A histidine sits on one of the helices that form the binding site of this target, a bacterial DUF5615 domain-containing protein. Its ring can both pack against nonpolar side chains and form hydrogen bonds. The binder is a helical minibinder of 72 residues.

The target's sequence: MKLLIDENISPIVTEHLRSLGYDVKSIRECCKGYDDEKVVEIALHEERTIITYDLDFGDLYRNFGVSSIILRLRTRNPAIAVKYLVSYLLIMKEHQIDMKGKLAVVTEGKIRTIG

The starting binder: QPNFSKEDIATAKRLAAEAEKEVGGPFGQNAERDNAFLKTFLDSAKEVAKKTGNKELLKILLDILYRMLMAQ

In silico complex, binder last:
């Protein structure tokens, strides 16, 4: 699974995902200040799943079919983001769930997938 | 569900306990401490994997950690 980490996601998330062996591109590292449409363009061209806090990606998914994981956590604590995001990615890997053409919403209690 | 070896589970538990002691408390109570916990565990796990020459060990130890954190 190839990932694209939105600029508002802490570098600790990127570091842990790379240490688990994911192919991760970080907007913070390459592309600071890119708007959401530019981020979507990269994701579609490189076939990456976007990871973001921004609910606006629900509309971008509907308009462009971009694969996205939206974090809807009660806190922006990066360690909590790592905990829930990584755990659900590991579950998806175990179950061979492909994010292509899907929107997922991660909360403290569950992941919801549309597509 | 992965079948982790008893040795790898014990190592992950030891590294988690050492990280908890170093940062001064358990995971889940304080944002700054939680971030330090994850960094400490990651750095320690990298060191163990490097010393053993086992390229898969880092991934295994992290997988065990996240499962332990979700079970809390």
């Amino acid at each position: 699974m190839k990932l694209l980490i939105d600029e508002n996601i802490s570098p600790i998330v990127t570091e842990h995902l790379r240490s688990l062996g994911y192919d991760v591109k970080s907007i913070r590292e390459c592309c600071k200040g890119y708007d959401d449409e530019k981020v979507v363009e990269i994701a579609l061209h490189e076939e990456r799943t976007i990871i973001t806090y921004d609910l606006d990606f629900g509309d971008l998914y509907r308009n462009f079919g971009v694969s996205s994981i939206i974090l809807r956590l009660r806190t922006r604590n990066p360690a909590i983001a790592v905990k829930y995001l990584v755990s659900y990615l590991l579950i998806m890997k175990e179950h061979q769930i492909d994010m292509k053409g899907k929107l997922a919403v991660v909360t403290e209690g569950k992941i919801r997938t549309i597509g | 569900q992965p079948n982790f070896s008893k040795e790898d589970i014990a190592t992950a538990k030891r590294l988690a306990a050492e990280a908890e002691k170093e940062v001064g408390g358990p995971f889940g109570q304080n944002a700054e401490r939680d971030n330090a916990f994850l960094k400490t565990f990651l750095d320690s796990a990298k060191e163990v994997a490097k010393k053993t020459g086992n390229k898969e060990l880092l991934k295994i130890l992290l997988d065990i950690l996240y499962r332990m954190l979700m079970a809390q």

All structures and binding effects here, however believable, are computed rather than measured. Each variant carries one or more swaps in the binder and is compared with the parent, the best design up to that point.

Leu62, on the binder's third helix, rests against the target's Ser19 and Leu20. What does L62F do? It is predicted to impair binding severely, and the model cannot place the binder reliably. The ring may be too bulky for this spot.

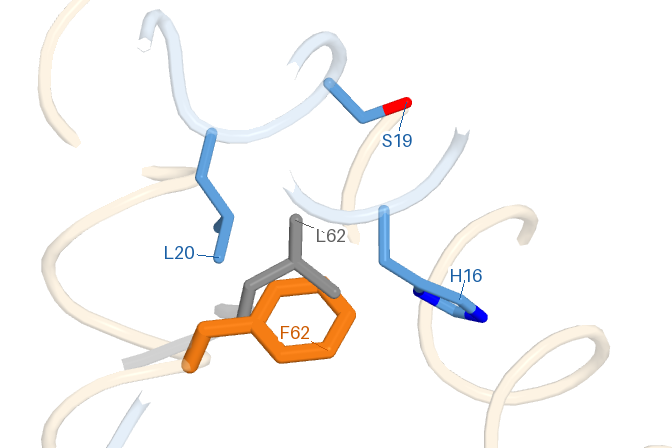
L62F near the target's His16, Ser19 and Leu20, with the old side chain gray, the new one orange and target residues blue. The close-ups each come from a single predicted structure, whose polar contacts are dashed; the text goes by what most predictions agree on, which may be fewer bonds.

How does F27E fare, at a loop residue that lies over the target's Ala79, Ile80 and Lys83? Predicted affinity is much lower. Glutamate finds no lasting contact, and the binder's Asn35 loses its hydrogen bond to the Ala79 backbone. Despite the lysine, this patch seems to favor nonpolar cover over a negative charge.

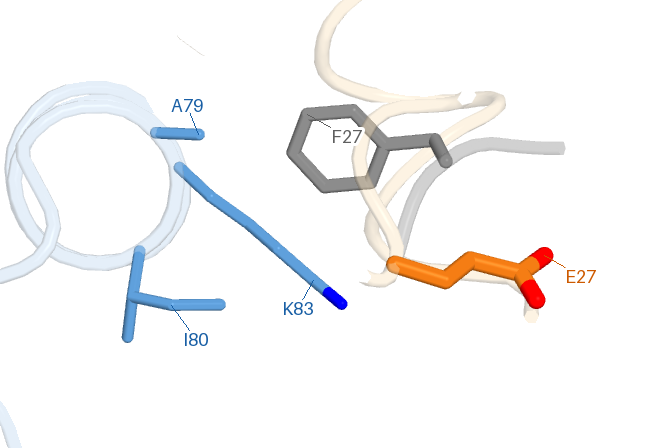
F27E with the target's Ala79, Ile80 and Lys83.

The binder's Leu58, on the third helix, touches the target's Ser19. What follows from L58W? The variant scores far below the parent, with no trustworthy binding pose. Tryptophan may simply not fit.

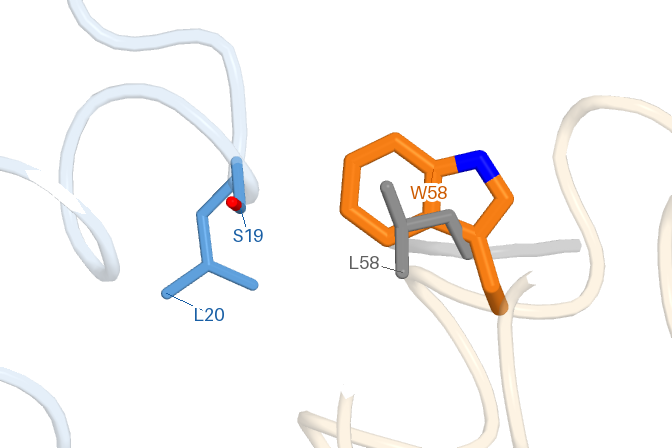
L58W beside the target's Ser19 and Leu20.

On the binder's second helix, Leu38 nestles among the target's Ile12, His16, Ala79 and Val82, while on the third, Met70 meets Lys83, Tyr84 and Ser87. What about L38Y+M70F? This is expected to be a far weaker binder, and its pose is uncertain. Either ring could crowd the interface.

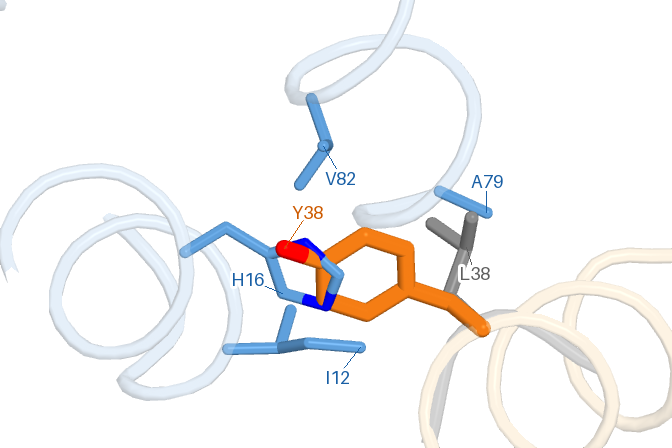
L38Y, laid onto the parent's pose, with the target's Ile12, His16, Ala79 and Val82.

What happens with L38I+R67L, which changes that same leucine and a third-helix arginine paired with the target's Glu94? Predicted affinity falls sharply, and no dependable pose emerges. Leucine cannot form the salt bridge, but the two swaps cannot be judged separately here.

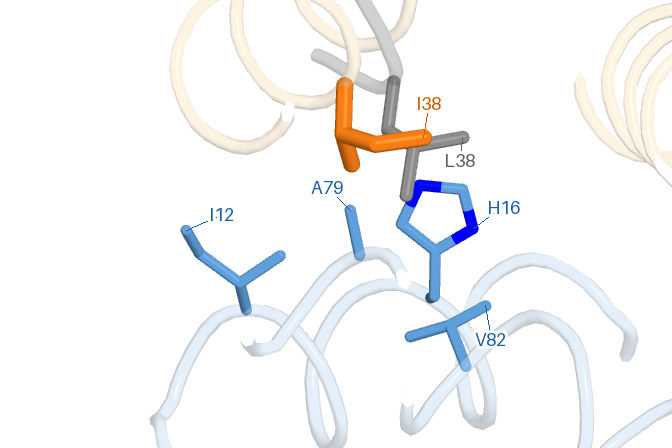
L38I among the target's Ile12, His16, Ala79 and Val82.

Tyr66, on the binder's third helix, hydrogen-bonds to the target's His16 and packs against it, Leu20, Val82, Val86 and Leu90. How does Y66F compare? It is predicted to impair binding greatly, leaving the binder's placement in doubt. Only the hydroxyl is removed, which suggests that the bond to His16 helps anchor the helix.

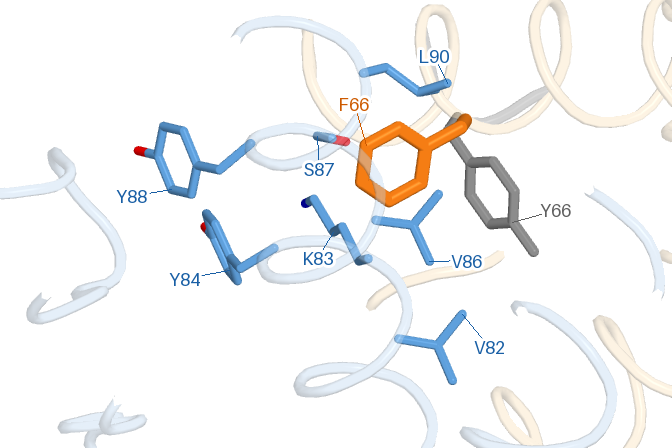
Y66F, laid onto the parent's pose, with target residues including Val82, Val86 and Leu90.

What does L62A make of the binder's contact with the target's Ser19 and Leu20? It scores far below the parent. Alanine only grazes Leu20, and the binder's second helix loses contacts with the target's Ile12 and Glu15, including a salt bridge from its own Lys46. Leucine's bulk probably helps seat both helices.

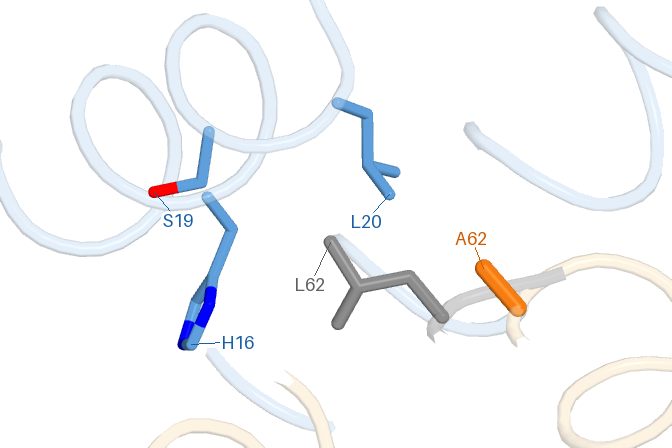
L62A near the target's His16, Ser19 and Leu20.

And L38I+L62E, replacing the binder's leucines beside the target's His16 and Leu20, respectively? A much weaker binder is expected, with no settled pose. A charge against Leu20 is plausibly costly, although the isoleucine may contribute too.

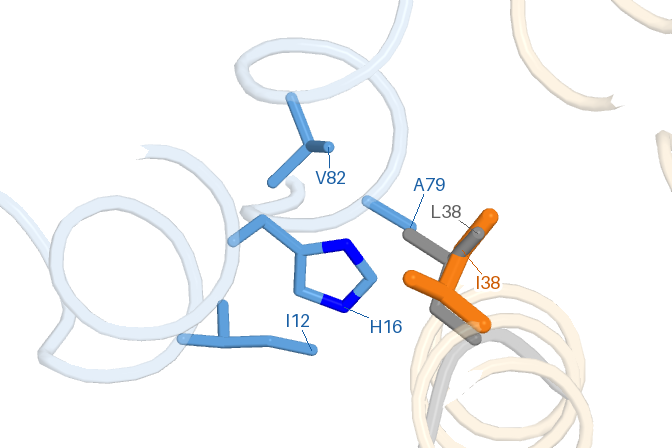
L38I, laid onto the parent's pose, with the target's Ile12, His16, Ala79 and Val82.

What does L38F do by itself, in the pocket lined by the target's Ile12, His16, Ala79 and Val82? Predicted affinity is far lower, and the complex cannot be modelled with confidence. The pocket probably lacks room for a ring.

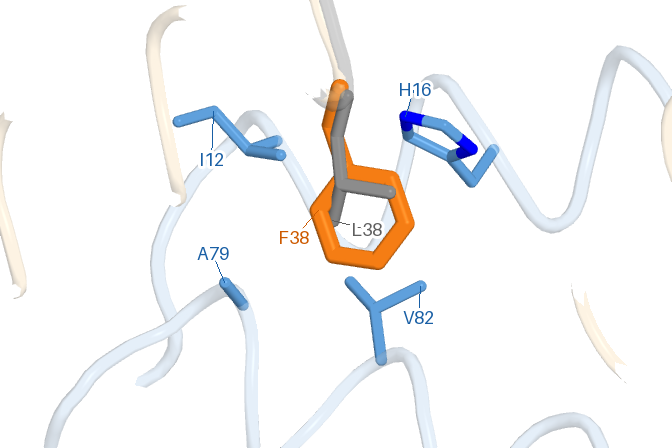
L38F among the target's Ile12, His16, Ala79 and Val82.

Asparagine is close to leucine in size, but polar. How does L62N do against the target's Ser19 and Leu20? It is predicted to impair binding heavily. The new side chain hydrogen-bonds to Ser19 and still touches Leu20, but the binder's Leu38 loses the target's Ile12, and its Lys59 nears the target's like-charged Lys93. A hydrogen bond apparently cannot replace nonpolar packing here.

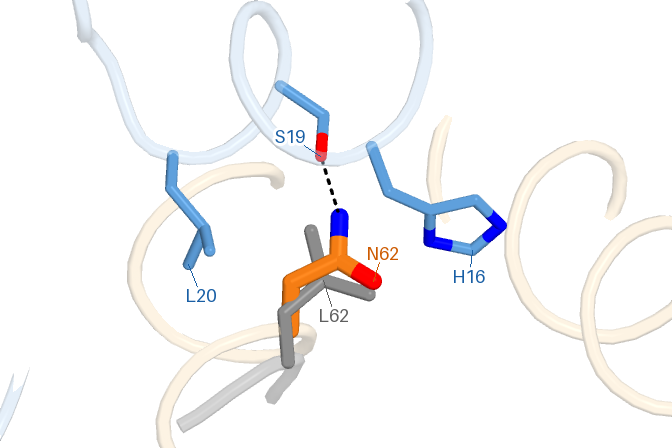
L62N near the target's His16, Ser19 and Leu20.

What of L62Y, at the same contact with the target's Ser19 and Leu20? The variant scores far below the parent and yields no credible pose. With larger, smaller and polar replacements all faring badly, the position seems to need both leucine's size and its nonpolar character.

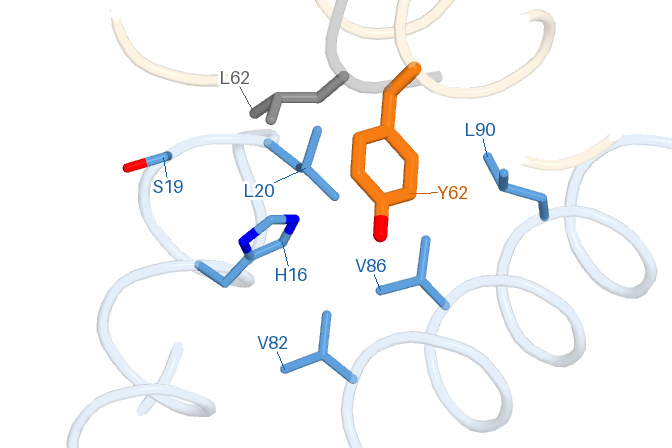
L62Y with target residues including His16, Ser19 and Leu20.

Asp34, on the binder's second helix, hydrogen-bonds to Asn77 in a target loop. Where does D34N lead? Predicted affinity is lower, though the drop is milder than the earlier ones. Asparagine rests on the target's Ala79 instead of bonding to Asn77, and the binder's Asn35 leaves the target's Pro78. The carboxylate is probably the better hydrogen-bond acceptor here.

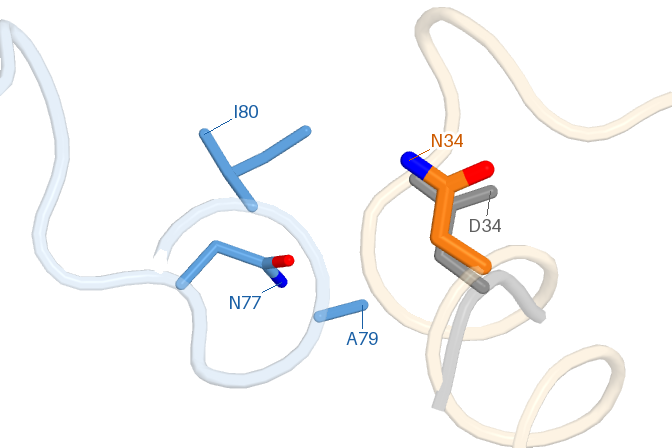
D34N with the target's Asn77, Ala79 and Ile80.

On the binder's third helix, Lys59 touches the target's Leu20 and Asp63 touches its Leu90. What is the effect of K59R+D63Q? The pair is predicted to improve binding, and this variant becomes the parent. Both contacts persist, the binder's Leu38 gains a backbone hydrogen bond to the target's His16, and its Tyr66 reaches the target's Lys83. Neutral glutamine may suit a leucine neighbor better than aspartate does, but neither swap can be credited alone.

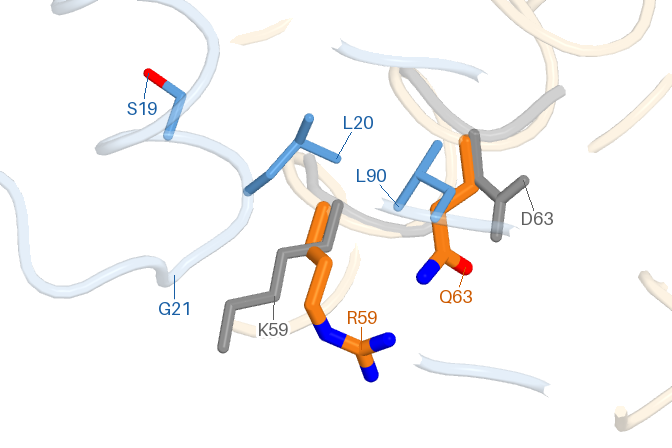
K59R+D63Q with target residues including Leu20 and Leu90.

The binder's Ala31, on the second helix, touches the target's Asn77, and its Tyr66 still bonds to the target's His16 amid Val82, Lys83 and Val86. How does A31S+Y66K turn out? It is expected to be a much weaker binder, without a reliable pose. Trading the ring and hydroxyl for a positive charge near Lys83 is a likely cause, though the serine's share is unknown.

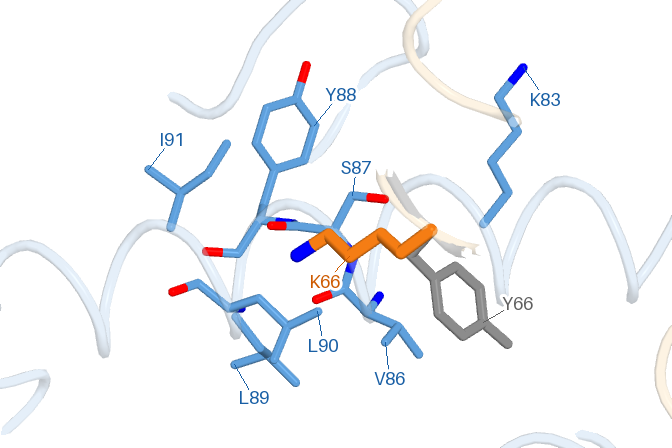
Y66K, laid onto the parent's pose, with target residues including Lys83, Val86 and Leu90.

Lys21, on the binder's first helix, has no persistent contact with the target. What comes of K21A? Predicted affinity is much higher, so this variant takes over as the parent. Alanine also stays clear of the target, while the binder's Tyr66 regains contact with the target's Leu90. The contacts hardly explain so large a gain. Alanine favors helices, so it may steady the binder's own fold.

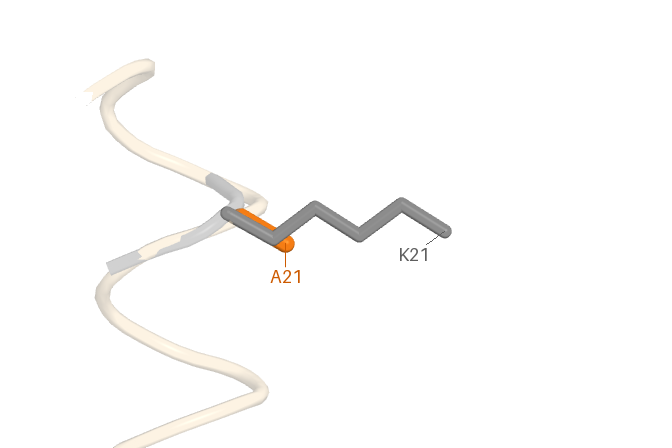
K21A, with no target residue close enough to be drawn.

How does L38I fare alone, where the binder's leucine packs against the target's Ile12, His16, Ala79 and Val82? It scores below the parent. Isoleucine keeps those neighbors and the backbone bond to His16, and the binder's Lys46 recovers its salt bridge to the target's Glu15. However, the binder's Asp43 nears that same negative charge, its Asp34 loses the bond to the target's Asn77, and its Tyr66 slips off the target's Leu90. Branching closer to the backbone may shift how the helix sits.

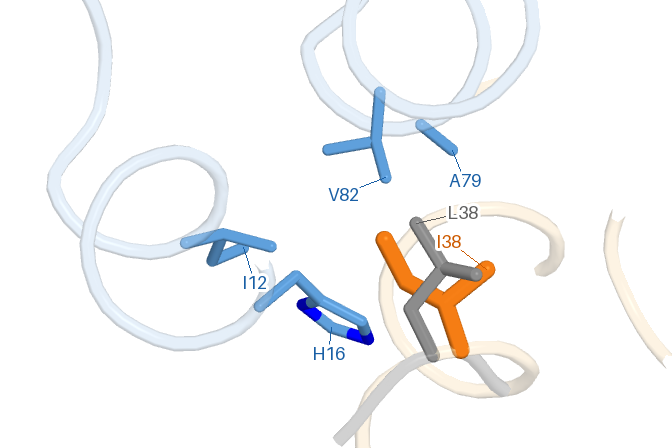
L38I among the target's Ile12, His16, Ala79 and Val82.

Lys46, on the parent's second helix, just brushes the target's Ser19, while its Tyr66 bonds to the target's His16 and packs against Val82, Lys83, Val86 and Leu90. What does K46R+Y66M do? It is predicted to impair binding severely, and the pose becomes uncertain. Methionine, like phenylalanine, is nonpolar but cannot reproduce the hydroxyl's bond. That is a plausible cause, although the arginine is untested alone.

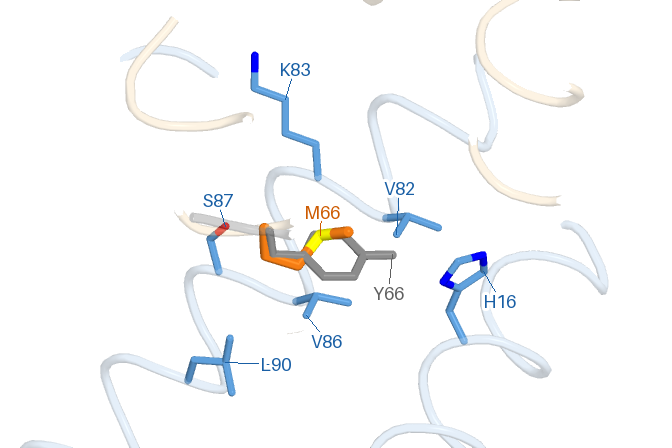
Y66M with target residues including His16, Val82, Val86 and Leu90.

The best design overall carries K21A+K59R+D63Q. It is expected to be a far stronger binder than the start, and its interface is modelled with confidence.

Its sequence: QPNFSKEDIATAKRLAAEAEAEVGGPFGQNAERDNAFLKTFLDSAKEVAKKTGNKELLRILLQILYRMLMAQ

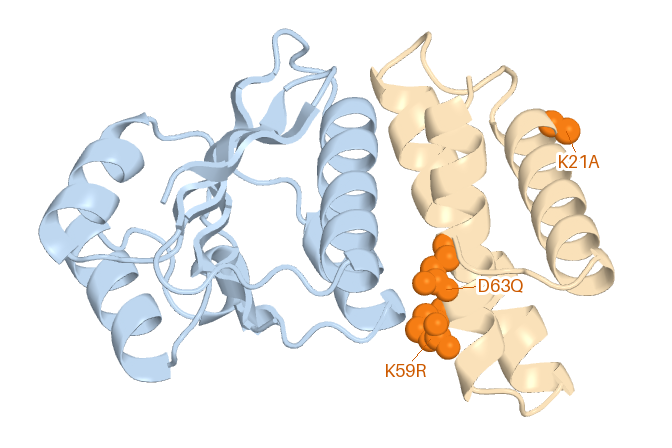
The final complex, with the target pale blue, the binder pale orange and side chains that differ from the start as orange spheres.

The predictions favor a binder that surrounds the target's His16 with closely fitted side chains: leucine at binder position 38 in the pocket of Ile12, Ala79 and Val82, leucine at 62 against Ser19 and Leu20, and tyrosine at 66, offering a hydroxyl to the histidine and a ring to Val82, Val86 and Leu90. Around this core, they favor the binder's Phe27 over the target's Ala79 and Ile80, its Leu58 beside Ser19, and its Asp34 bonded to Asn77. Arginine at 59 and glutamine at 63 are favored as a pair, as is alanine at 21, away from the interface. The binder's Arg67 and Met70 also retain their contacts, though neither was tested alone.

The predictions argue against aromatic rings at binder positions 38, 58 and 62, isoleucine at 38, a small or polar residue at 62, a negative charge at 27, a neutral amide at 34, and loss of the hydroxyl at 66.